Engineer: The target is an inorganic diphosphatase from Enterococcaceae: MKQFKVNVTIDRPIGYVDSYQNEYPINYGYVEGIIAQDNEWQDVYLLTDDIISSQVVSANIIAIIVRDDDVEDKWVATTTQTTYSKEDIKKKTNFLEQYFNSSIILLD

The starting binder is a nanobody: QLQLVESGGGLVQAGGSMRLSCAASGTISGYFLGWHRQAPGKQRELVAKILNSRSHYDDSVKGRFTISRDNTKNTVYLQMNSLKVEDTAVYYCAAGYLRARSPTYWGQGTQVTVSS

Where do they meet?

Analyst: The binder's CDR2 loop lies against target Tyr99 and Phe100, while CDR3 reaches an acidic patch around target Asp38, Glu40 and Asp43. Loop and framework residues gather around target Tyr20. Numbering is sequential along each chain, not by an antibody scheme. All structures and outcomes here are predictions, untested by experiment.

Engineer: Does changing binder lysine 49 to tyrosine, in CDR2, weaken or strengthen the grip?

Analyst: It weakens the predicted grip. Lys49 rests against target Tyr20 and hydrogen-bonds to its backbone and to target Asn22. The tyrosine candidate has no reliable pose, but a rigid ring probably cannot reproduce the bonds of lysine's flexible, charged tip.

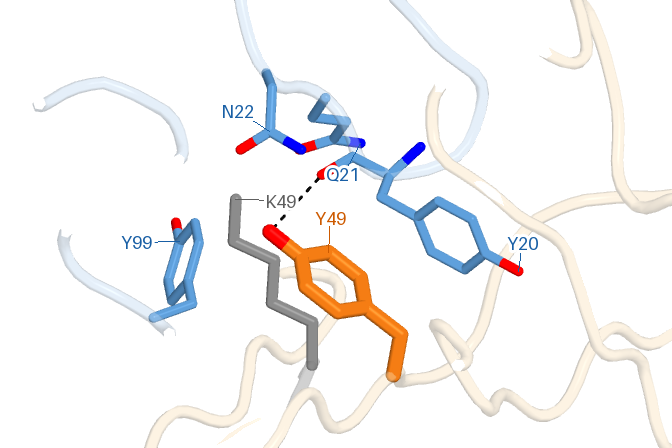
Lysine 49 to tyrosine, with the old side chain gray, the new one orange, and target Tyr20, Gln21, Asn22 and Tyr99 blue. The close-ups each come from a single predicted structure, whose polar contacts are dashed; the text follows the consensus of the predictions, so the two can differ.

Engineer: Good or bad for binding: serine 102 to glutamine, in CDR3?

Analyst: Neither, as modelled, so serine stays. It only grazes target Arg12, which suggests there is little to lose, though glutamine's placement is uncertain.

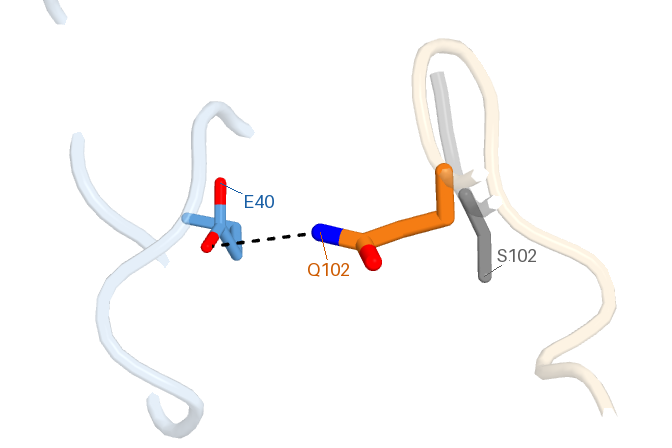
Serine 102 to glutamine, with target Glu40.

Engineer: Does the candidate with arginine 101 to glycine, in CDR3, hold on more tightly?

Analyst: Seemingly yes, by a large predicted margin. Arg101 forms a salt bridge with target Glu40, touches target Tyr30 and Trp41, and bonds through its backbone to target Asp11. Gly101 instead makes a backbone-to-backbone hydrogen bond with target Ser19, and the pose shifts. Binder Tyr97 gains a backbone bond to target Tyr20 and binder Leu98 meets target Leu96, while binder His36 and Ala95 lose their bonds. Glycine may let the loop settle into a better fit. This becomes the working design.

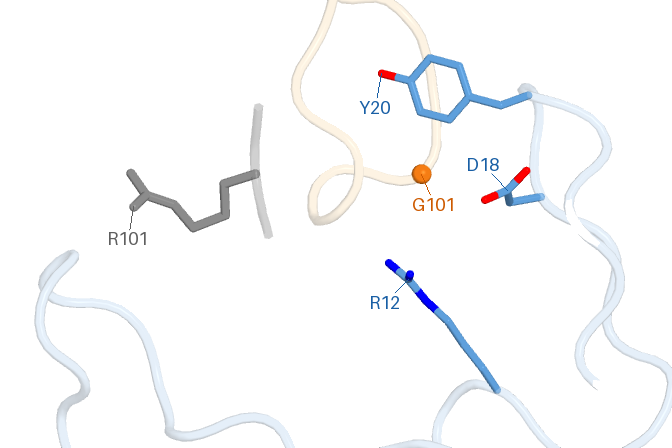
Arginine 101 to glycine, with the old binder laid onto the new pose beside target Arg12, Asp18 and Tyr20.

Engineer: Does arginine 99 to glycine, in the same loop, undermine what the working design does well?

Analyst: Yes, severely, in the prediction. Arg99 pairs with target Asp38, Asp43 and Glu72, and its backbone bonds to target Arg12. No dependable pose emerges with glycine. Its flexibility may unsettle the backbone here, so the lost charge need not be the cause.

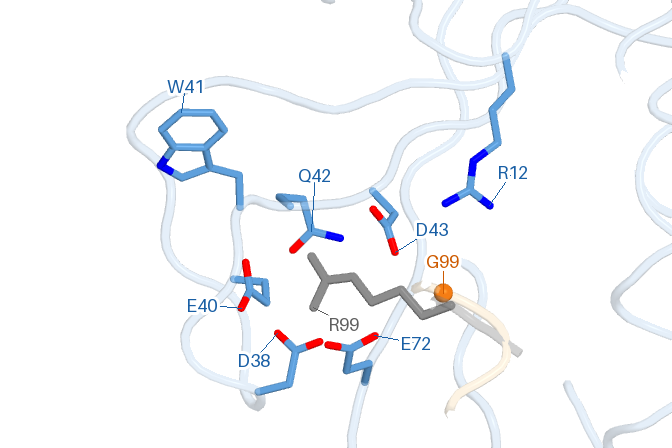
Arginine 99 to glycine, with target Arg12, Asp38, Asp43 and Glu72.

Engineer: Take asparagine 52 to methionine in CDR2, with glycine 96 to isoleucine and leucine 98 to lysine in CDR3. Is the grip weaker or stronger?

Analyst: Far weaker, as computed. Asn52 bonds to target Asp69 and the backbone of target Tyr99, Gly96 bonds to target Tyr20, and Leu98 lies against target Leu96 and Phe100. The candidate cannot be placed reliably. Lost polar bonds, crowding or a charge on a greasy patch could each contribute.

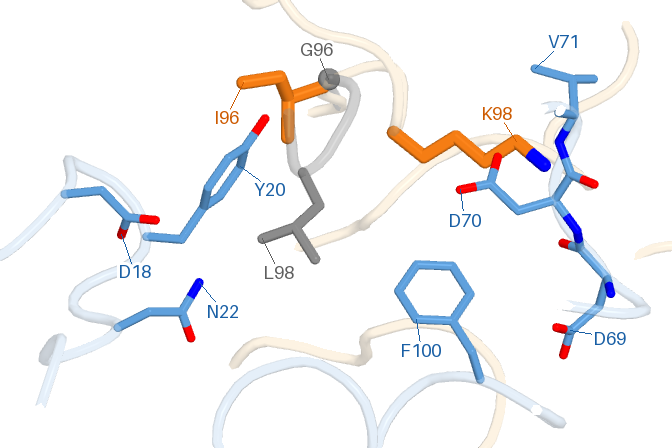
Leucine 98 to lysine and glycine 96 to isoleucine, laid onto the earlier pose near target Tyr20, Asp69 and Phe100.

Engineer: Is proline 103 to valine, in CDR3, good or bad for binding?

Analyst: Very bad, by prediction. Pro103 sits against target Tyr20, and valine leaves the pose unresolved. Both are nonpolar, so proline's ring shape or its restraint on the backbone probably matters.

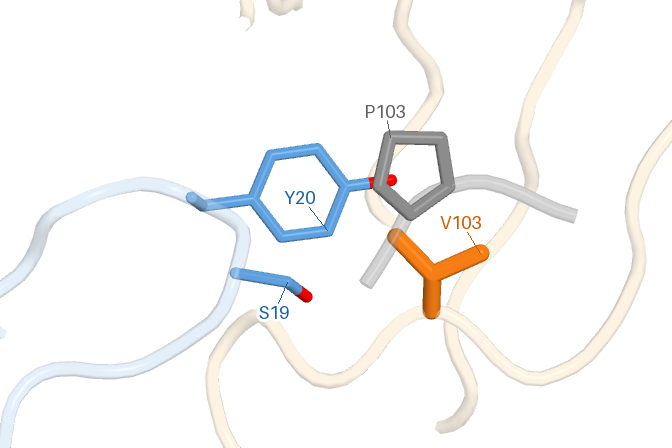
Proline 103 to valine, with target Ser19 and Tyr20.

Engineer: Does arginine 54 to valine, in CDR2, give a tighter hold?

Analyst: Seemingly yes, the modelled hold improves. Arg54 hydrogen-bonds to target Gln98 and touches target Tyr99. Valine gives up the bond and nestles against both, while binder Lys49 stops leaning on target Tyr20. A compact nonpolar group may suit this helix surface better than a long, mobile one. Val54 joins the working design.

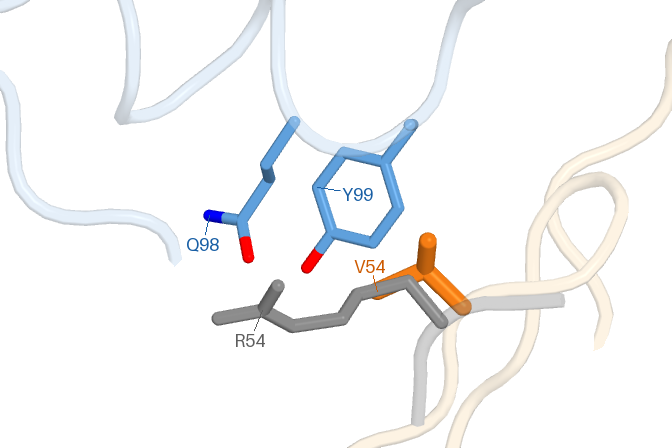
Arginine 54 to valine, with target Gln98 and Tyr99.

Engineer: Does arginine 99 to serine undermine this updated binder?

Analyst: No, it is predicted to keep pace. The salt bridges to target Asp38 and Asp43 disappear, as does a nearby like charge for target Lys74, but the backbone bond to target Arg12 survives. Set beside the glycine result, this suggests backbone shape counts for more than charge. The working design keeps arginine.

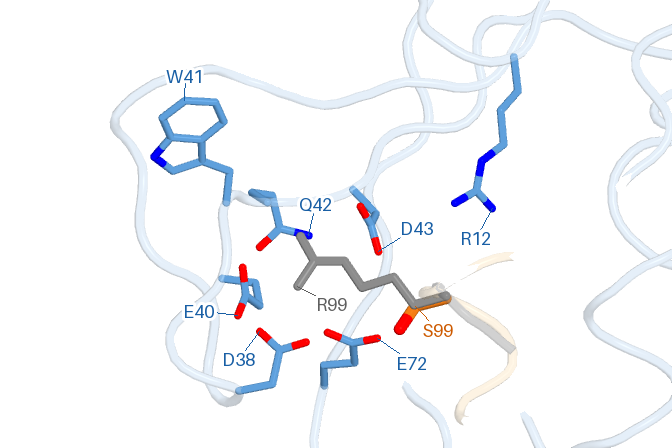
Arginine 99 to serine, with target Arg12, Asp38, Glu40 and Asp43.

Engineer: Does glycine 96 to leucine weaken or strengthen the binder's grip?

Analyst: It greatly weakens the computed grip. Glycine's backbone bond to target Tyr20 gives way to leucine pressing against target Asp18 and Tyr20. The pose shifts, and despite some new contacts, binder Tyr97 loses its bond to target Tyr20 and binder His56 leaves target Gln98 and Tyr99. There seems to be no room for bulk in the earlier fit.

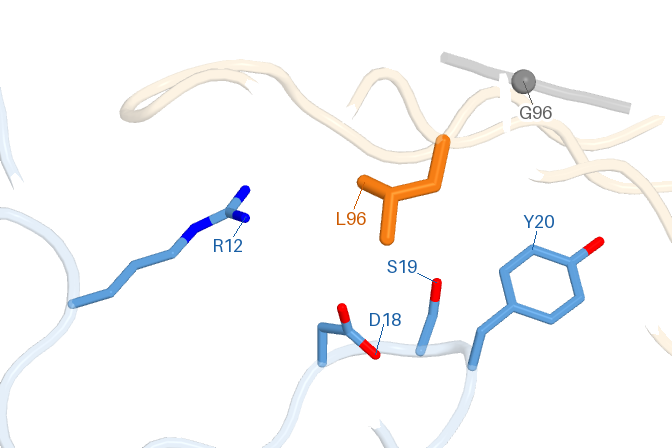
Glycine 96 to leucine, with target Arg12, Asp18, Ser19 and Tyr20.

Engineer: Good or bad for binding: proline 103 to threonine?

Analyst: Very bad, as modelled. Threonine loses proline's contact with target Tyr20 and finds no lasting partner. Other binder residues pick up contacts, but Tyr97 loses its backbone bond and Leu98 leaves target Leu96 and Phe100. As with valine, the inference is that proline braces CDR3.

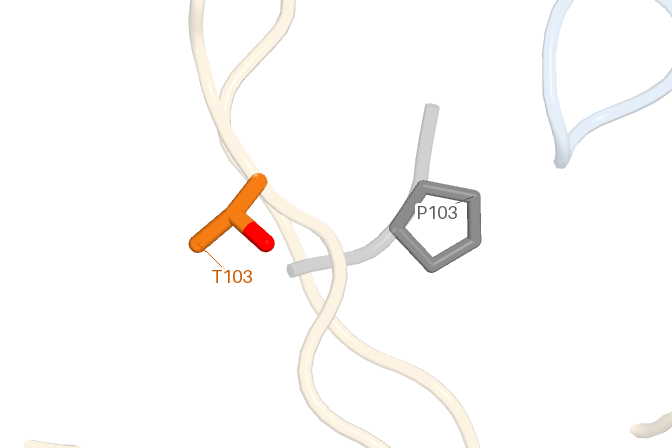
Proline 103 to threonine, with the old binder laid onto the new pose and no target residue close enough to draw.

Engineer: Does the binder hold on more tightly with lysine 49 to aspartate?

Analyst: Seemingly not; its predicted grip loosens sharply. No trustworthy pose results, but aspartate is short, negative and unable to donate lysine's hydrogen bonds to target Asn22 and the Tyr20 backbone, which is a plausible cause.

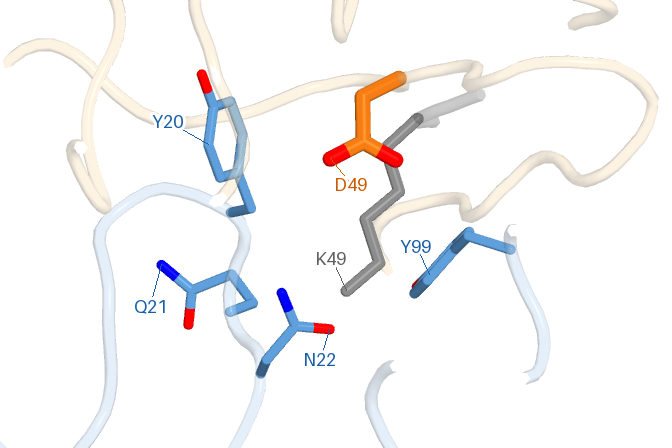
Lysine 49 to aspartate, with target Tyr20, Gln21, Asn22 and Tyr99.

Engineer: Do leucine 51 to phenylalanine and asparagine 52 to methionine in CDR2, plus arginine 99 to lysine, undermine the working design?

Analyst: Yes, heavily, by prediction. Phe51 keeps leucine's contacts with target Tyr99 and Phe100. Lys99 keeps the salt bridges but drops a bond to the backbone of target Trp41. Met52 trades a bond to the backbone of target Tyr99 for contact with target Asp69, an unlikely match for a greasy chain. These modest differences do not clearly explain so large a fall, and no swap is isolated.

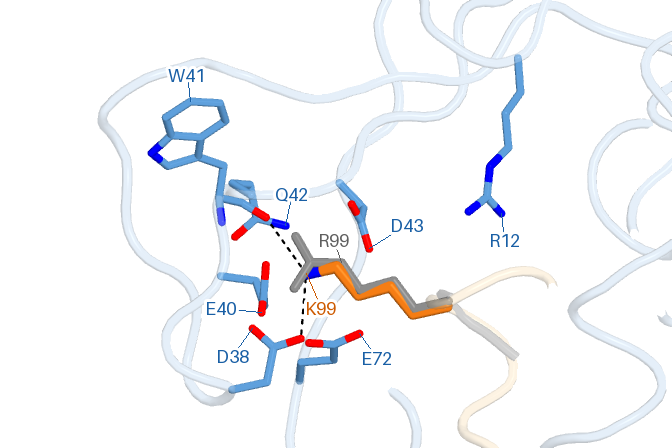
Arginine 99 to lysine, with target Asp38, Glu40, Trp41 and Asp43.

Engineer: Do asparagine 52 to leucine, tyrosine 97 to leucine and arginine 99 to lysine together weaken or strengthen the binder's grip?

Analyst: They weaken the modelled grip. Leu97 preserves the backbone bond to target Tyr20, and Lys99 adds salt bridges to target Glu40 and Glu72. Leu52 touches target Asp69 and Phe100 but loses the bond to target Tyr99. That loss is a suspect, though the swaps cannot be separated.

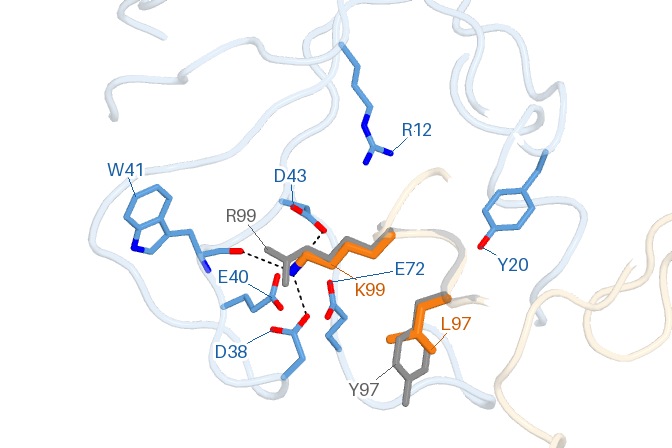
Arginine 99 to lysine and tyrosine 97 to leucine, with target Tyr20, Asp38, Glu40 and Glu72.

Engineer: Good or bad: phenylalanine 32 to methionine in CDR1, serine 53 to threonine in CDR2 and serine 102 to alanine in CDR3?

Analyst: Good for predicted binding. Met32 lies against target Tyr20 and Tyr99 as phenylalanine does, Ala102 retains the backbone bond to target Tyr20, and position 53 has no stable contact either way. The contacts explain neither the gain nor which swap supplies it. All three enter the working design.

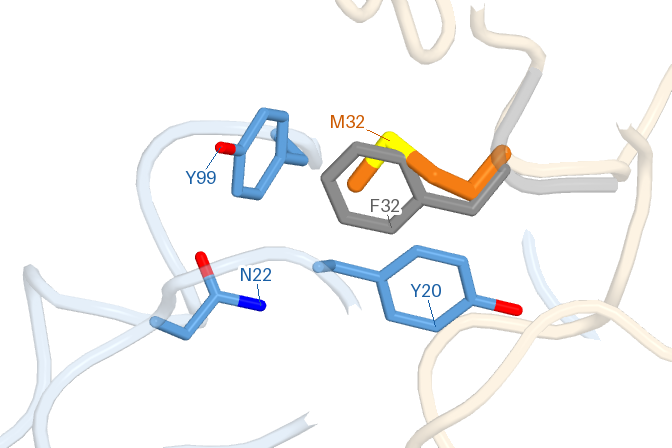
Phenylalanine 32 to methionine, with target Tyr20, Asn22 and Tyr99.

Engineer: Does the leucine 51 to glycine candidate hold on more tightly?

Analyst: Seemingly not; the computed hold is far looser. Leucine fits against target Tyr99 and Phe100, which glycine hardly reaches. Its neighbours rearrange, with binder Asn52 losing its bond to target Asp69 and binder His56 its bond to target Gln98. Those two rings appear to need a nonpolar side chain covering them.

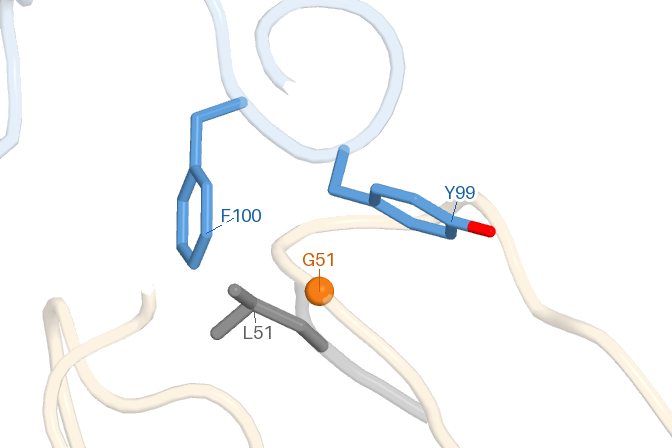
Leucine 51 to glycine, with target Tyr99 and Phe100.

Engineer: Do arginine 99 to serine, alanine 102 to serine and threonine 104 to valine, all in CDR3, undermine the working design?

Analyst: Yes, they are predicted to. Ser99 keeps only the backbone bond to target Arg12. Ser102 adds a bond to target Ser19 while keeping the one to target Tyr20, and neither residue at 104 steadily touches the target. Since serine at 99 alone is neutral in an earlier candidate, the lost salt bridges are no sure explanation.

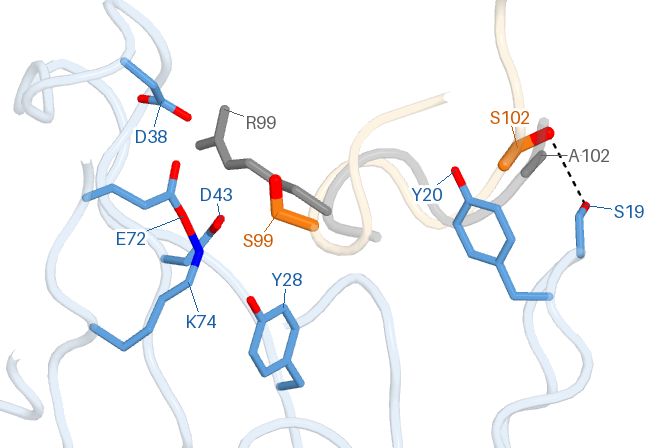
Arginine 99 to serine and alanine 102 to serine, with target Ser19, Tyr20, Asp38 and Asp43.

Engineer: Does leucine 98 to tyrosine weaken or strengthen the binder's grip?

Analyst: It weakens the expected grip greatly. Tyrosine keeps the contacts with target Leu96 and Phe100 and adds hydrogen bonds to target Arg67 and Lys74, but binder Arg99 loses its bond to target Trp41. The contacts alone do not account for the drop; perhaps the larger ring strains the loop.

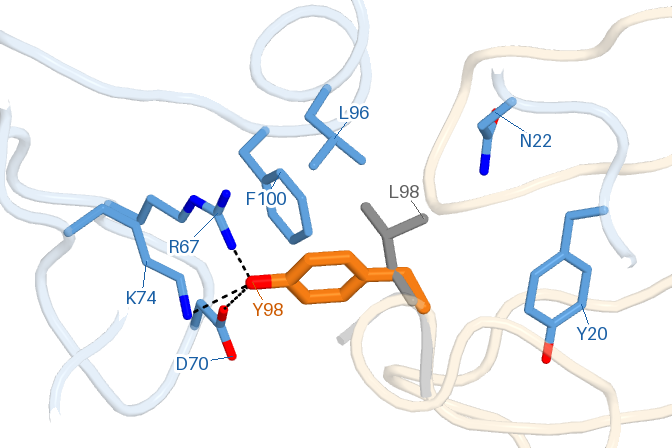
Leucine 98 to tyrosine, with target Arg67, Lys74, Leu96 and Phe100.

Engineer: Is arginine 99 to serine, alone on the current working design, good or bad?

Analyst: Neither, as computed, and arginine stays. Salt bridges to target Asp38, Glu40, Asp43 and Glu72 vanish, while the backbone bond to target Arg12 persists. Their attraction may be offset by nearby target Lys74 and the cost of stripping water from charges.

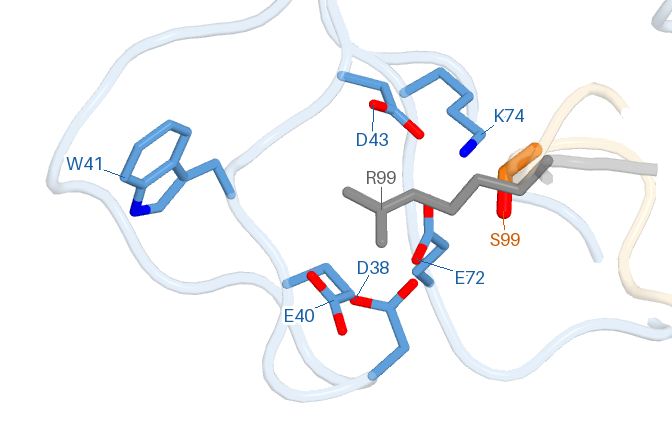
Arginine 99 to serine, with target Asp38, Glu40, Asp43, Glu72 and Lys74.

Engineer: Which candidate ranks highest overall?

Analyst: The one combining Met32, Thr53, Val54, Gly101 and Ala102. It is predicted to bind far better than the start, with a confidently modelled interface: QLQLVESGGGLVQAGGSMRLSCAASGTISGYMLGWHRQAPGKQRELVAKILNTVSHYDDSVKGRFTISRDNTKNTVYLQMNSLKVEDTAVYYCAAGYLRAGAPTYWGQGTQVTVSS

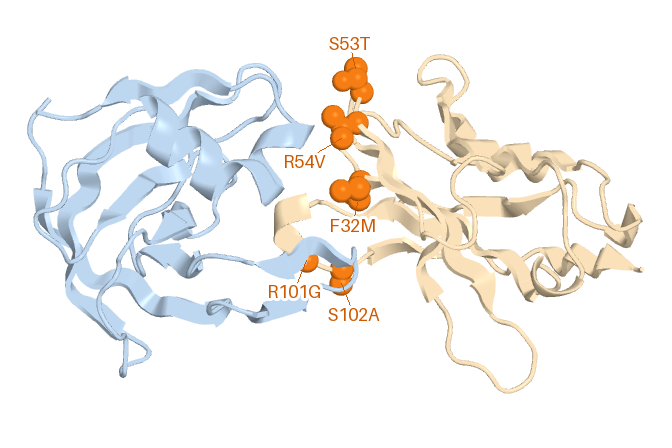
The whole final complex, with the target pale blue, the binder pale orange and side chains that differ from the start as orange spheres.

Engineer: What does this target want from a binder?

Analyst: The predictions favor a CDR3 backbone fitted closely to target Ser19 and Tyr20, with glycine at binder positions 96 and 101 and proline at 103, supported by hydrogen bonds from binder Lys49. They also favor moderate nonpolar side chains across target Leu96, Gln98, Tyr99 and Phe100, supplied by binder Leu51, Val54 and Leu98. Methionine at binder position 32 and a polar asparagine at 52 look suitable, though only combined swaps support them.

Binder position 99 accepts arginine or serine despite its acidic surroundings. The predictions disfavor glycine at 51 or 99, bulk at 96, tyrosine at 98, tyrosine or aspartate at 49, and valine or threonine at 103. Preserving the loop's fit appears to matter more than adding hydrogen bonds or salt bridges.